Student: The target is single-stranded DNA-binding protein from an Actinomycetes bacterium: MNGLNQFVLLGNLSRDPEIKYTNEGLAITDLRIAVNKRWRDKDGNENENVDFFNVTAWNRLAENCAGKLKKGDRVIISGRLNHRSFDTKDGKKINIMNIVADVVAPSLEFSLPDLSSENNALSESADSEVRLD

The starting antibody Fv, numbered sequentially along each chain, is: VH: EVQLVESGGGLVQPGGSLRLSCAASGFTFSLYNMHWVRQAPGKGLEWVAAIRTFDGSTYYADSVKGRFTISADTSKNTAYLQMNSLRAEDTAVYYCSRSDWWSDLDVWGQGTLVTVSS VL: DIQMTQSPSSLSASVGDRVTITCRASQDIRSYLAWYQQKPGKAPKLLIYSASSLESGVPSRFSGSRSGTDFTLTISSLQPEDFATYYCQQNLYITLTFGQGTKVEIK

Predicted starting complex, target first:
């Protein structure tokens, strides 16, 4: 009898992923994903909310993400929720929930131009999507 | 303004216990890791412990493992260091600091002195 | 474990001097090295991250470089406010390690 534990996010990296290693030598990186939500209220006003998610990647996936992804890159992440609970010495129960990536893929949603943006540190990416040229 | 303020330092006998606090303000606490770094009088910096505030994962230097416990209360934007079984060599100024994930320690508190002496 | 060996342990210099401090990692840490400045009675302050990038607000007379596992902090023209102790620190591994420090004193 198998359950289902799957978590899927589509959003933009809010920072560059950096590779790190545990004392045991396991590769780890955190992917901080901004997920936009937009809606129109009853008065016709446009509203926007941005949720931030921290997603952990391990081992080879961690190295690949840190080596290939940058702030602003749009990605889809498929993974799972990892639940841990433990008792503290004073008898309280602590529950921890984090997202662990199984697959990370770049989104081609906005990558129509084939050319690279060779304009040096041009600021046309005014903190919006990475490759919307 | 980003600030970290340590408190709870003092004089304690060997074998005693002490709890340090680090109150954070001016940033989203859950997006940063919190660290304790100590400096014995006239000596260099020694990293002690870290907590990943997002999921509560903790890490310790070998010199304090089993005696010290780092924790965080995200509802209070505060990190703690519970120090048990204190020894004379734990005498130091204890700084708290933050990092954007495991990156650099970009903001430091002013430190709180812990003296372990008979 | 990664050891960070700084040299020299101390030096004396005059205002206007070029000062070079070195830090060697016991194994490859890529560019995951930071430099901190600490004045007496004060908390450390981040100067350089990623081996060579200046933290915001740090004067351009400070620079960092890497050659393999050897890292260098250079102050191109020492100023009175630069007399301090400098620490390198690796952060490739989650268990952070600092060098022993280099004290820069006024001549």
């Amino acid at each position: 009898m198998n359950g289902l534990n799957q978590f899927v996010l589509l959003g933009n990296l809010s920072r560059d992923p950096e590779i790190k290693y545990t004392n045991e030598g396991l590769a780890i990186t955190d992917l901080r994903i901004a997920v936009n939500k937009r809606w129109r209220d009853k008065d016709g006003n446009e509203n926007e909310n941005v949720d931030f998610f921290n997603v952990t990647a391990w081992n080879r996936l961690a190295e690949n993400c840190a080596g290939k992804l940058k702030k602003g890159d749009r990605v889809i992440i498929s993974g799972r929720l990892n639940h841990r609970s433990f008792d503290t010495k004073d008898g309280k129960k602590i529950n921890i929930m984090n997202i662990v990536a199984d697959v990370v893929a770049p989104s081609l949603e906005f990558s129509l131009p084939d050319l690279s943006s060779e304009n040096n540190a041009l600021s046309e990416s005014a903190d919006s999507e990475v490759r919307l040229d | 303004e980003v600030q970290l303020v340590e408190s709870g330092g003092g004089l304690v006998q060997p074998g005693g216990s002490l709890r340090l606090s680090c109150a954070a303000s001016g940033f989203t606490f859950s997006l940063y890791n919190m660290h304790w770094v100590r400096q014995a009088p006239g000596k260099g910096l020694e990293w002690v412990a870290a907590i990943r505030t997002f999921d509560g994962s903790t890490y310790y230097a070998d010199s304090v493992k089993g005696r010290f416990t780092i924790s965080a209360d995200t509802s209070k934007n505060t990190a703690y260091l519970q120090m048990n079984s204190l020894r004379a060599e734990d005498t130091a100024v204890y700084y708290c600091s933050r990092s954007d994930w495991w990156s650099d320690l970009d903001v430091w508190g002013q430190g709180t002195l812990v003296t372990v002496s008979s | 474990d990664i050891q960070m060996t700084q040299s020299p342990s101390s030096l004396s210099a005059s205002v206007g001097d070029r000062v070079t401090i070195t830090c060697r990692a016991s194994q490859d840490i890529r560019s995951y090295l930071a430099w901190y400045q600490q004045k007496p009675g004060k908390a450390p302050k981040l100067l350089i991250y990623s081996a060579s990038s200046l933290e915001s607000g740090v004067p351009s007379r400070f620079s960092g470089s890497r050659s393999g596992t050897d890292f260098t902090l250079t102050i191109s023209s020492l100023q009175p406010e630069d007399f301090a102790t400098y620490y390198c620190q690796q952060n490739l591994y989650i268990t952070l390690t600092f060098g022993q420090g280099t004290k820069v004193e006024i001549k």

Tutor: Every structure and change in binding here is predicted rather than measured.

Student: The first candidate is VH L31P with VL R30I/Y32F/L92Y. On the target, VH L31 touches R32, VL R30 and VL L92 hydrogen-bond to Y21, and VL Y32 meets I19 and K20. In what direction, if any, would binding move?

Tutor: Sharply downward, in the prediction. No reliable pose emerges, so contacts cannot explain the loss. The starting sequence remains the working design.

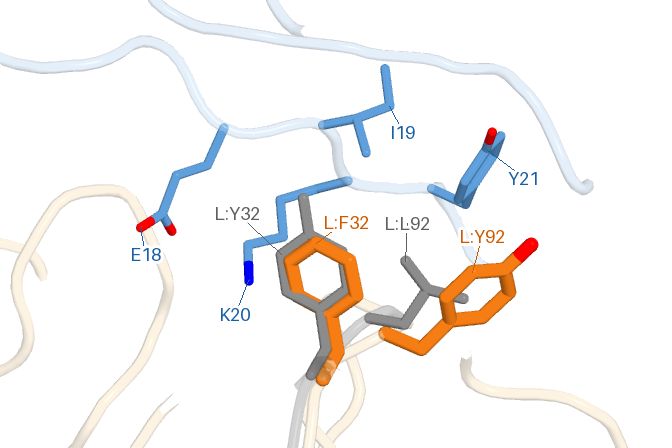
VL Y32F/L92Y is laid onto the earlier pose near target E18 to Y21, with old side chains gray, new ones orange and target residues blue. Each close-up shows one of several predicted models, with close polar atoms joined by dashes; only those that persist from model to model count as bonds in the text.

Student: VH W101 lies against target R15 and D30, and VL Y32 bonds to the target's I19 backbone. Will the target be bound less tightly after VH W101S with VL Y32F?

Tutor: No, it is predicted to be bound more tightly, and this becomes the working design. VH S101 hydrogen-bonds to target D30, while VL F32 loses the backbone bond but covers target E18, I19 and K20. A small hydroxyl-bearing residue may suit the acidic patch better than tryptophan, though neither substitution is tested alone.

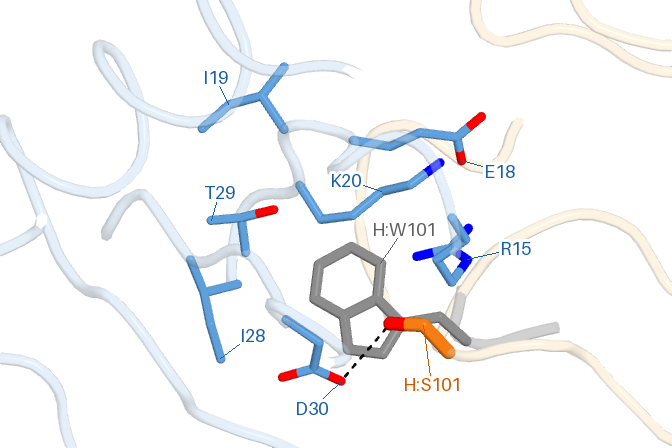
VH W101S is shown near target R15, E18 and D30.

Student: VH S30 grazes target N54, and VH D55 rests on target N98. Is the interaction likely to be reinforced by VH S30R/D55L?

Tutor: No, likely badly undermined. The antibody cannot be placed with confidence, leaving the cause open.

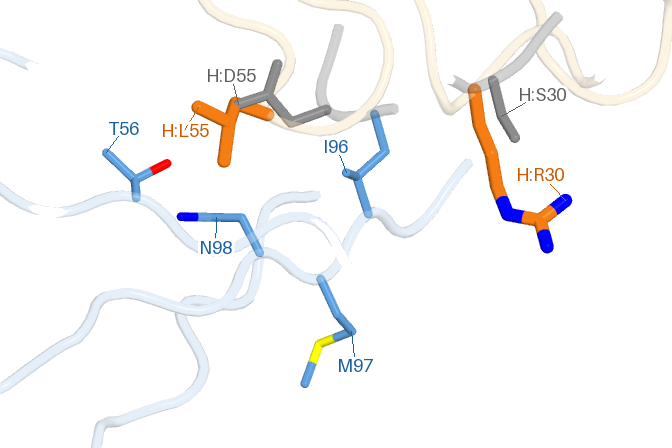
VH S30R/D55L is shown near target T56, I96 and N98.

Student: Next is VH F54Y/D100H with VL F32G/Y93R. On the target, VH F54 touches N54 and N98, VH D100 pairs with R15 and R32, VL F32 covers E18 to K20, and VL Y93 meets Y21. Would this raise or lower binding relative to the working design?

Tutor: Neither; predicted binding is about the same, so the working design stays. VH Y54 hydrogen-bonds to target D30, VH H100 to both arginines, and VL R93 to the target's T22 backbone. However, VL G32 makes no lasting contact, and VH S101 loses its bond. Gains and losses may cancel.

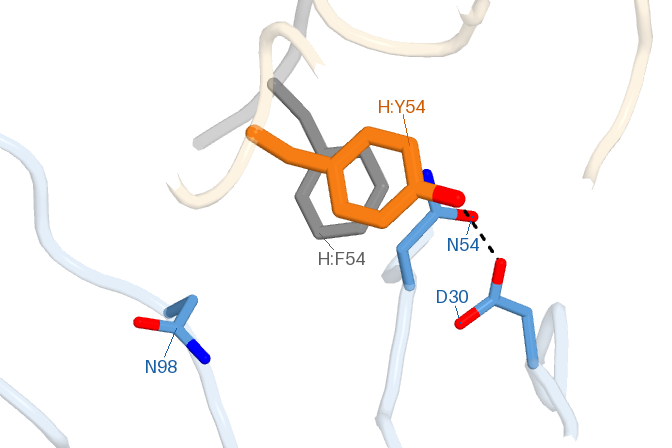
VH F54Y is shown with target D30, N54 and N98.

Student: VH S101 bonds to target D30, while VH S103 skims target R15, E18 and K20. Describe the change in predicted affinity from VH S101I/S103D.

Tutor: Predicted affinity falls steeply, with no dependable pose. Isoleucine cannot supply serine's side-chain hydrogen bond, and aspartate might repel target E18, but both explanations are inferences.

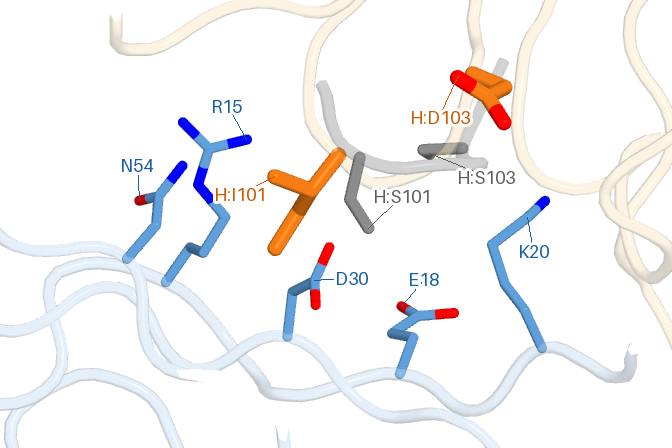
VH S101I/S103D is shown near target R15, E18, K20 and D30.

Student: Consider VH S30P/T53I/D55W with VL F32Y. VH S30 grazes target N54, VH T53 has no stable partner, VH D55 touches target N98, and VL F32 covers target E18 to K20. Which way, if any, would binding move?

Tutor: Upward, by prediction, making this the working design. The pose shifts: VH P30 sits against target F86 and I96, VH I53 brushes F86, and VH W55 spreads over target T56, N98 and V100. VL Y32 regains its bond to target I19, and VH F54 reaches target N82 and R84, although VH R52 loses its bonds to target D30 and T56. Burying more of these strands plausibly outweighs that loss, with the credit belonging to the whole set.

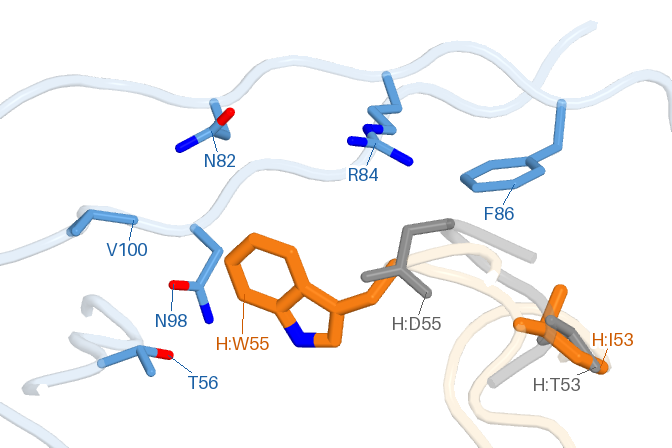
VH T53I/D55W is shown near target T56, F86, N98 and V100, with the old binder laid onto the new pose.

Student: VH P30 now touches target F86 and I96, VH W55 covers target T56, N98 and V100, and VL L92 and VL Y93 meet target Y21. Will the target be bound less tightly after VH P30S/W55F with VL L92E/Y93E?

Tutor: Yes, far less tightly, the prediction says, and it offers no trustworthy pose. Reduced nonpolar packing and two adjacent negative charges beside the target's aromatic ring could both contribute.

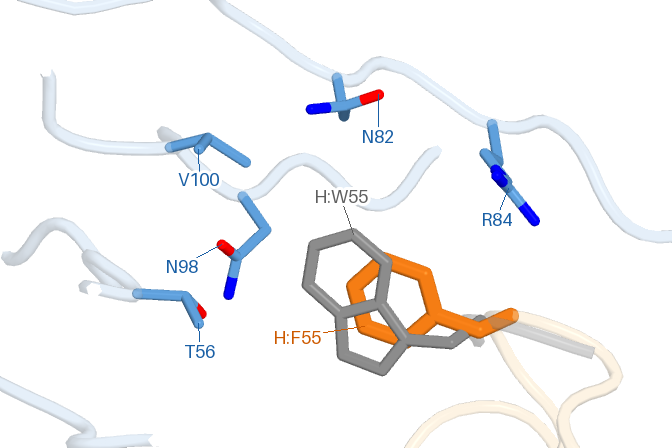
VH W55F is laid onto the earlier pose beside target T56, N98 and V100.

Student: On the target, VH L31 touches I96, VH F54 nestles among N82, R84, F86 and I96 to N98, VL Y32 covers E18 to K20, and VL T95 bonds to N23. Is the interaction likely to be reinforced by VH L31Y/F54N with VL Y32W/T95S?

Tutor: No, likely greatly undermined. VH Y31 reaches target I94 and I96, and VL S95 keeps the hydrogen bond. VH N54 bonds to target R84 and N98 but packs against only I96, while VL W32 retains only target E18. Losing the aromatic packing at VH 54 and the bond to target I19 probably costs more than the additions repay.

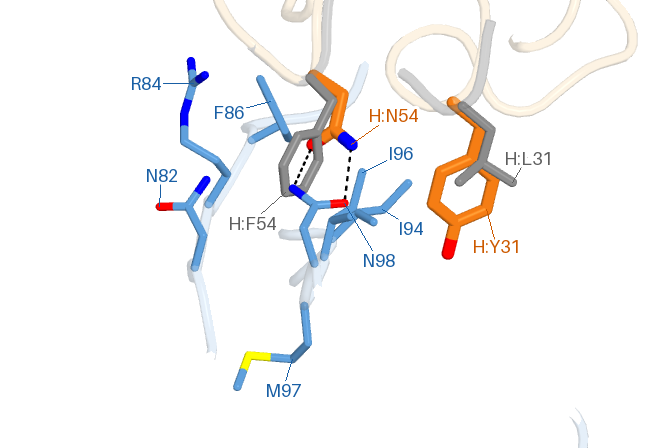
VH L31Y/F54N is shown among target R84, F86, I94, I96 and N98.

Student: Next is VH F54I/W55E with VL R30W/N91I. The two VH rings pack around target N98, VL R30 skims target I19 and A66, and VL N91 bonds to target K20. Would you expect this to raise or lower binding?

Tutor: Lower it, most likely, and by a lot. No pose is convincing enough to interpret, though removing both rings from the strands is a plausible cause.

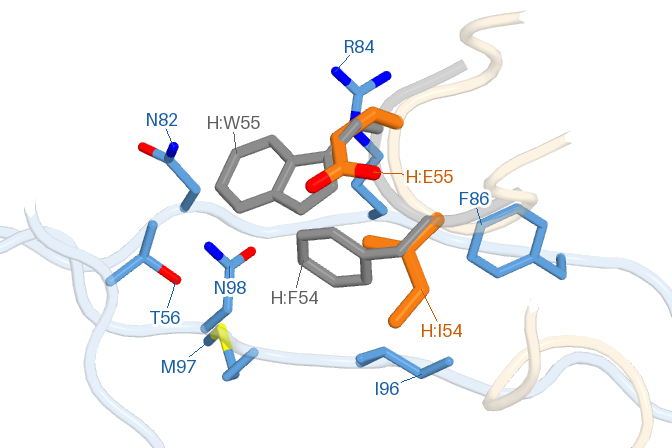
VH F54I/W55E is shown near target T56, F86, I96 and N98.

Student: VH F54 sits among target N82, R84, F86 and I96 to N98, VH D100 and VH D104 currently lack stable contacts, and VL T95 bonds to target N23. How does predicted affinity respond to VH F54Y/D100E/D104R with VL T95P?

Tutor: Predicted affinity rises, and all four enter the working design. VH Y54 keeps most of the ring packing and adds hydrogen bonds to target N82 and the backbones of N82 and N98. VH E100 forms a salt bridge with target R15, and VH R52 regains one with target D30. VH R104 has no steady partner, and VL P95 only grazes target N23. The added polar bonds probably help. VH F54Y also appears in the earlier neutral candidate, so its value may depend on the pose and accompanying substitutions.

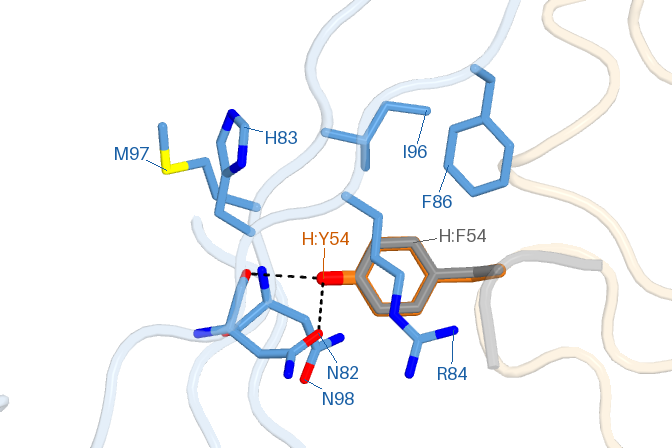
VH F54Y is shown among target N82, R84, F86, I96 and N98.

Student: On the target, VH Y59 touches T22, VH E100 pairs with R15, VH S101 bonds to E18, and VL N91 brushes I19. In what direction, if any, would VH Y59R/E100D/S101G with VL N91D move binding?

Tutor: Downward, as modelled. VH R59 still touches target T22, VH D100 keeps the salt bridge, and the VL D91 backbone bonds to target K20. VH G101, however, scarcely reaches target E18, so the missing serine hydroxyl is a reasonable suspect.

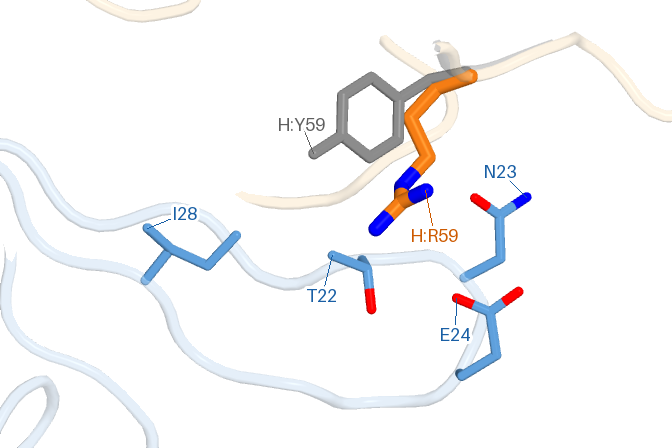
VH Y59R is shown near target T22, N23, E24 and I28.

Student: VH Y54 and VH W55 both engage target N82 and N98, VH S101 bonds to target E18, and VL L92 lies against target I19 and Y21. Will the target be bound less tightly after VH Y54L/W55Q/S101R with VL L92E?

Tutor: Yes, much less tightly, by prediction. Without a credible pose the reason is uncertain, but the candidate gives up two rings and puts charges at two neutral contact positions.

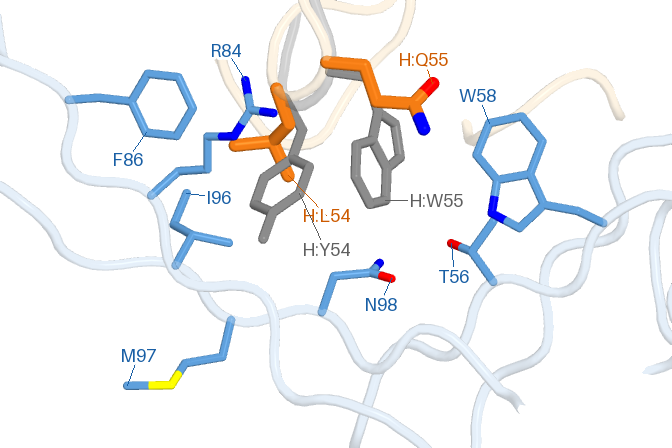
VH Y54L/W55Q is laid onto the earlier pose near target T56, R84, F86 and N98.

Student: On the target, VH I53 brushes F86, VH Y54 bonds to N82, R84 and N98, VH Y59 touches T22, and VH W102 meets E18 and K20. Is the interaction likely to be reinforced by VH I53M/Y54L/Y59Q/W102K?

Tutor: No, likely severely undermined, and the pose is unresolved. Losing three aromatic side chains may be responsible, as may placing a lysine near target K20.

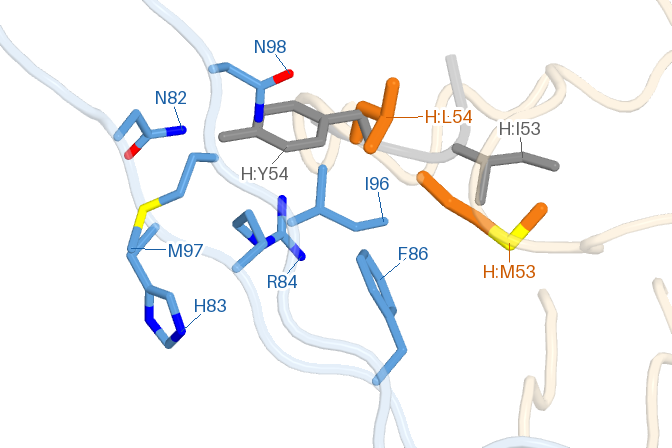
VH I53M/Y54L is shown near target N82, R84, F86 and I96.

Student: VH S101 hydrogen-bonds to target E18, and VL Y93 rests on target Y21. Relative to the working design, would VH S101R with VL Y93F be expected to raise or lower binding?

Tutor: Lower it considerably, most likely. The pose shifts, leaving VH R101 just brushing target D133 and VL F93 without a stable contact. The VH R52 salt bridge and the VH W102 bond to target E18 also disappear. Arginine may be too bulky for serine's place, although the lost VL hydroxyl could matter too.

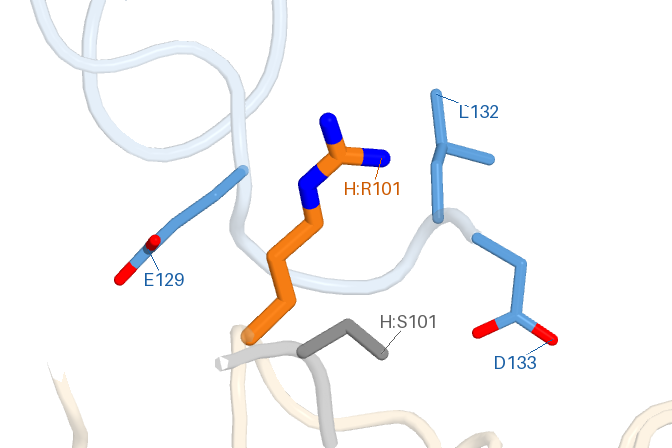
VH S101R is shown near target E129, L132 and D133, with the old binder laid onto the new pose.

Student: VH E100 pairs with target R15, and VL Y93 leans on target Y21. Describe the change in predicted affinity from VH E100L with VL Y93A.

Tutor: Predicted affinity falls sharply, and no reliable structure results. Presumably it matters that leucine cannot form a salt bridge and alanine offers little packing surface.

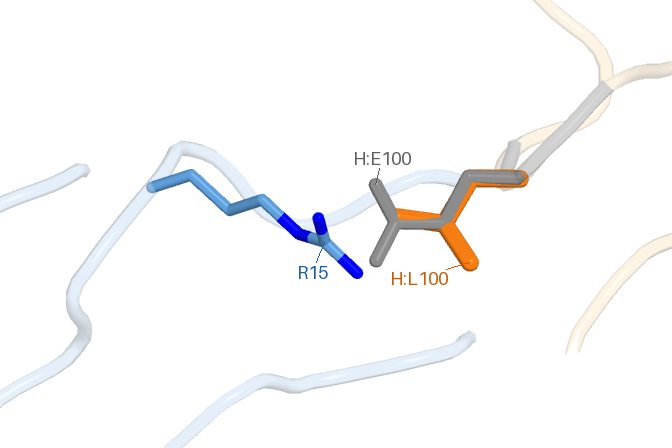
VH E100L is laid onto the earlier pose beside target R15.

Student: On the target, VH P30 covers F86, I94 and I96, VH I53 grazes F86, VH Y54 bonds to N82, R84 and N98, and VL Y93 touches Y21. Which way, if any, would VH P30L/I53L/Y54K with VL Y93R move binding?

Tutor: Far downward, in the prediction. VL R93 still touches target Y21, but VH L30 and VH L53 reach only target I96, and VH K54 makes just a backbone bond to target N98. Framework residues VH T74 and VH S75 lose their bonds to target D87. The loss therefore seems to center on the patch around target F86.

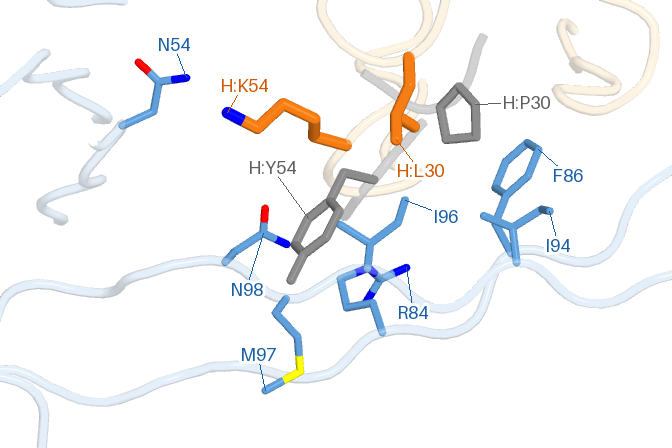
VH P30L/Y54K is shown near target F86, I94, I96 and N98.

Student: VH W55 covers target T56, N82 and N98, VH Y59 touches target T22, and VL L92 and VL Y93 meet target Y21. Will the target be bound less tightly after VH W55D/Y59D with VL L92F/Y93L?

Tutor: Yes, it is expected to be bound far less tightly. There is no firm pose to explain why, though trading two packing rings for small acids probably removes useful surface.

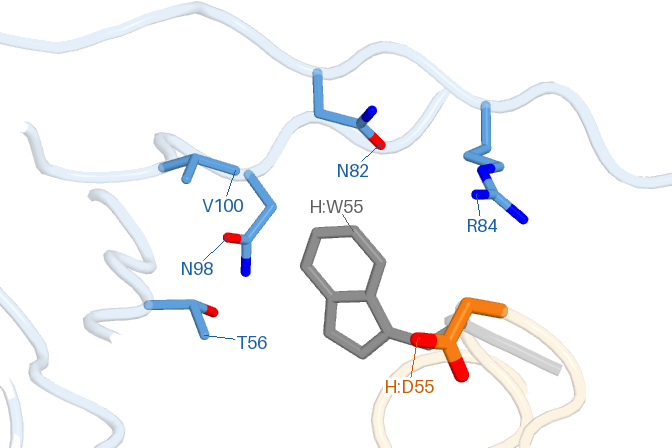
VH W55D is laid onto the earlier pose near target T56, N82 and N98.

Student: Which design is best overall?

Tutor: The working design carrying VH S30P/T53I/F54Y/D55W/D100E/W101S/D104R and VL T95P, which is predicted to bind far better than the start: VH: EVQLVESGGGLVQPGGSLRLSCAASGFTFPLYNMHWVRQAPGKGLEWVAAIRIYWGSTYYADSVKGRFTISADTSKNTAYLQMNSLRAEDTAVYYCSRSESWSRLDVWGQGTLVTVSS VL: DIQMTQSPSSLSASVGDRVTITCRASQDIRSYLAWYQQKPGKAPKLLIYSASSLESGVPSRFSGSRSGTDFTLTISSLQPEDFATYYCQQNLYIPLTFGQGTKVEIK

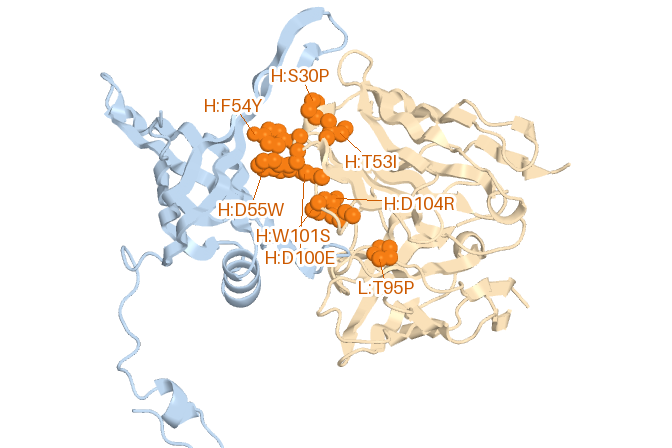
The whole final complex has the target in pale blue and the binder in pale orange, with side chains that differ from the start as orange spheres.

Student: What does this target want from a binder?

Tutor: The predictions favor covering three patches, though substitutions always come in groups, so individual preferences are inferred. On the target strands bearing N82, F86, I96 and N98, they favor proline at VH 30, a tyrosine that both packs and hydrogen-bonds at VH 54, and tryptophan at VH 55.

At the charged patch, they favor an acid at VH 100 for target R15, arginine at VH 52 for target D30, and a small hydrogen-bonding serine at VH 101 for target E18, with VH W102 against target K20.

Along target I19 to T22, they favor keeping VL Y32, VL L92, VL Y93 and VL I94, which together supply packing and bonds to the target's backbone.

They disfavor combinations that remove the rings at VH 54 and 55, put bulk at VH 101, make VH 100 nonpolar, or place glutamate at VL 92 beside target Y21.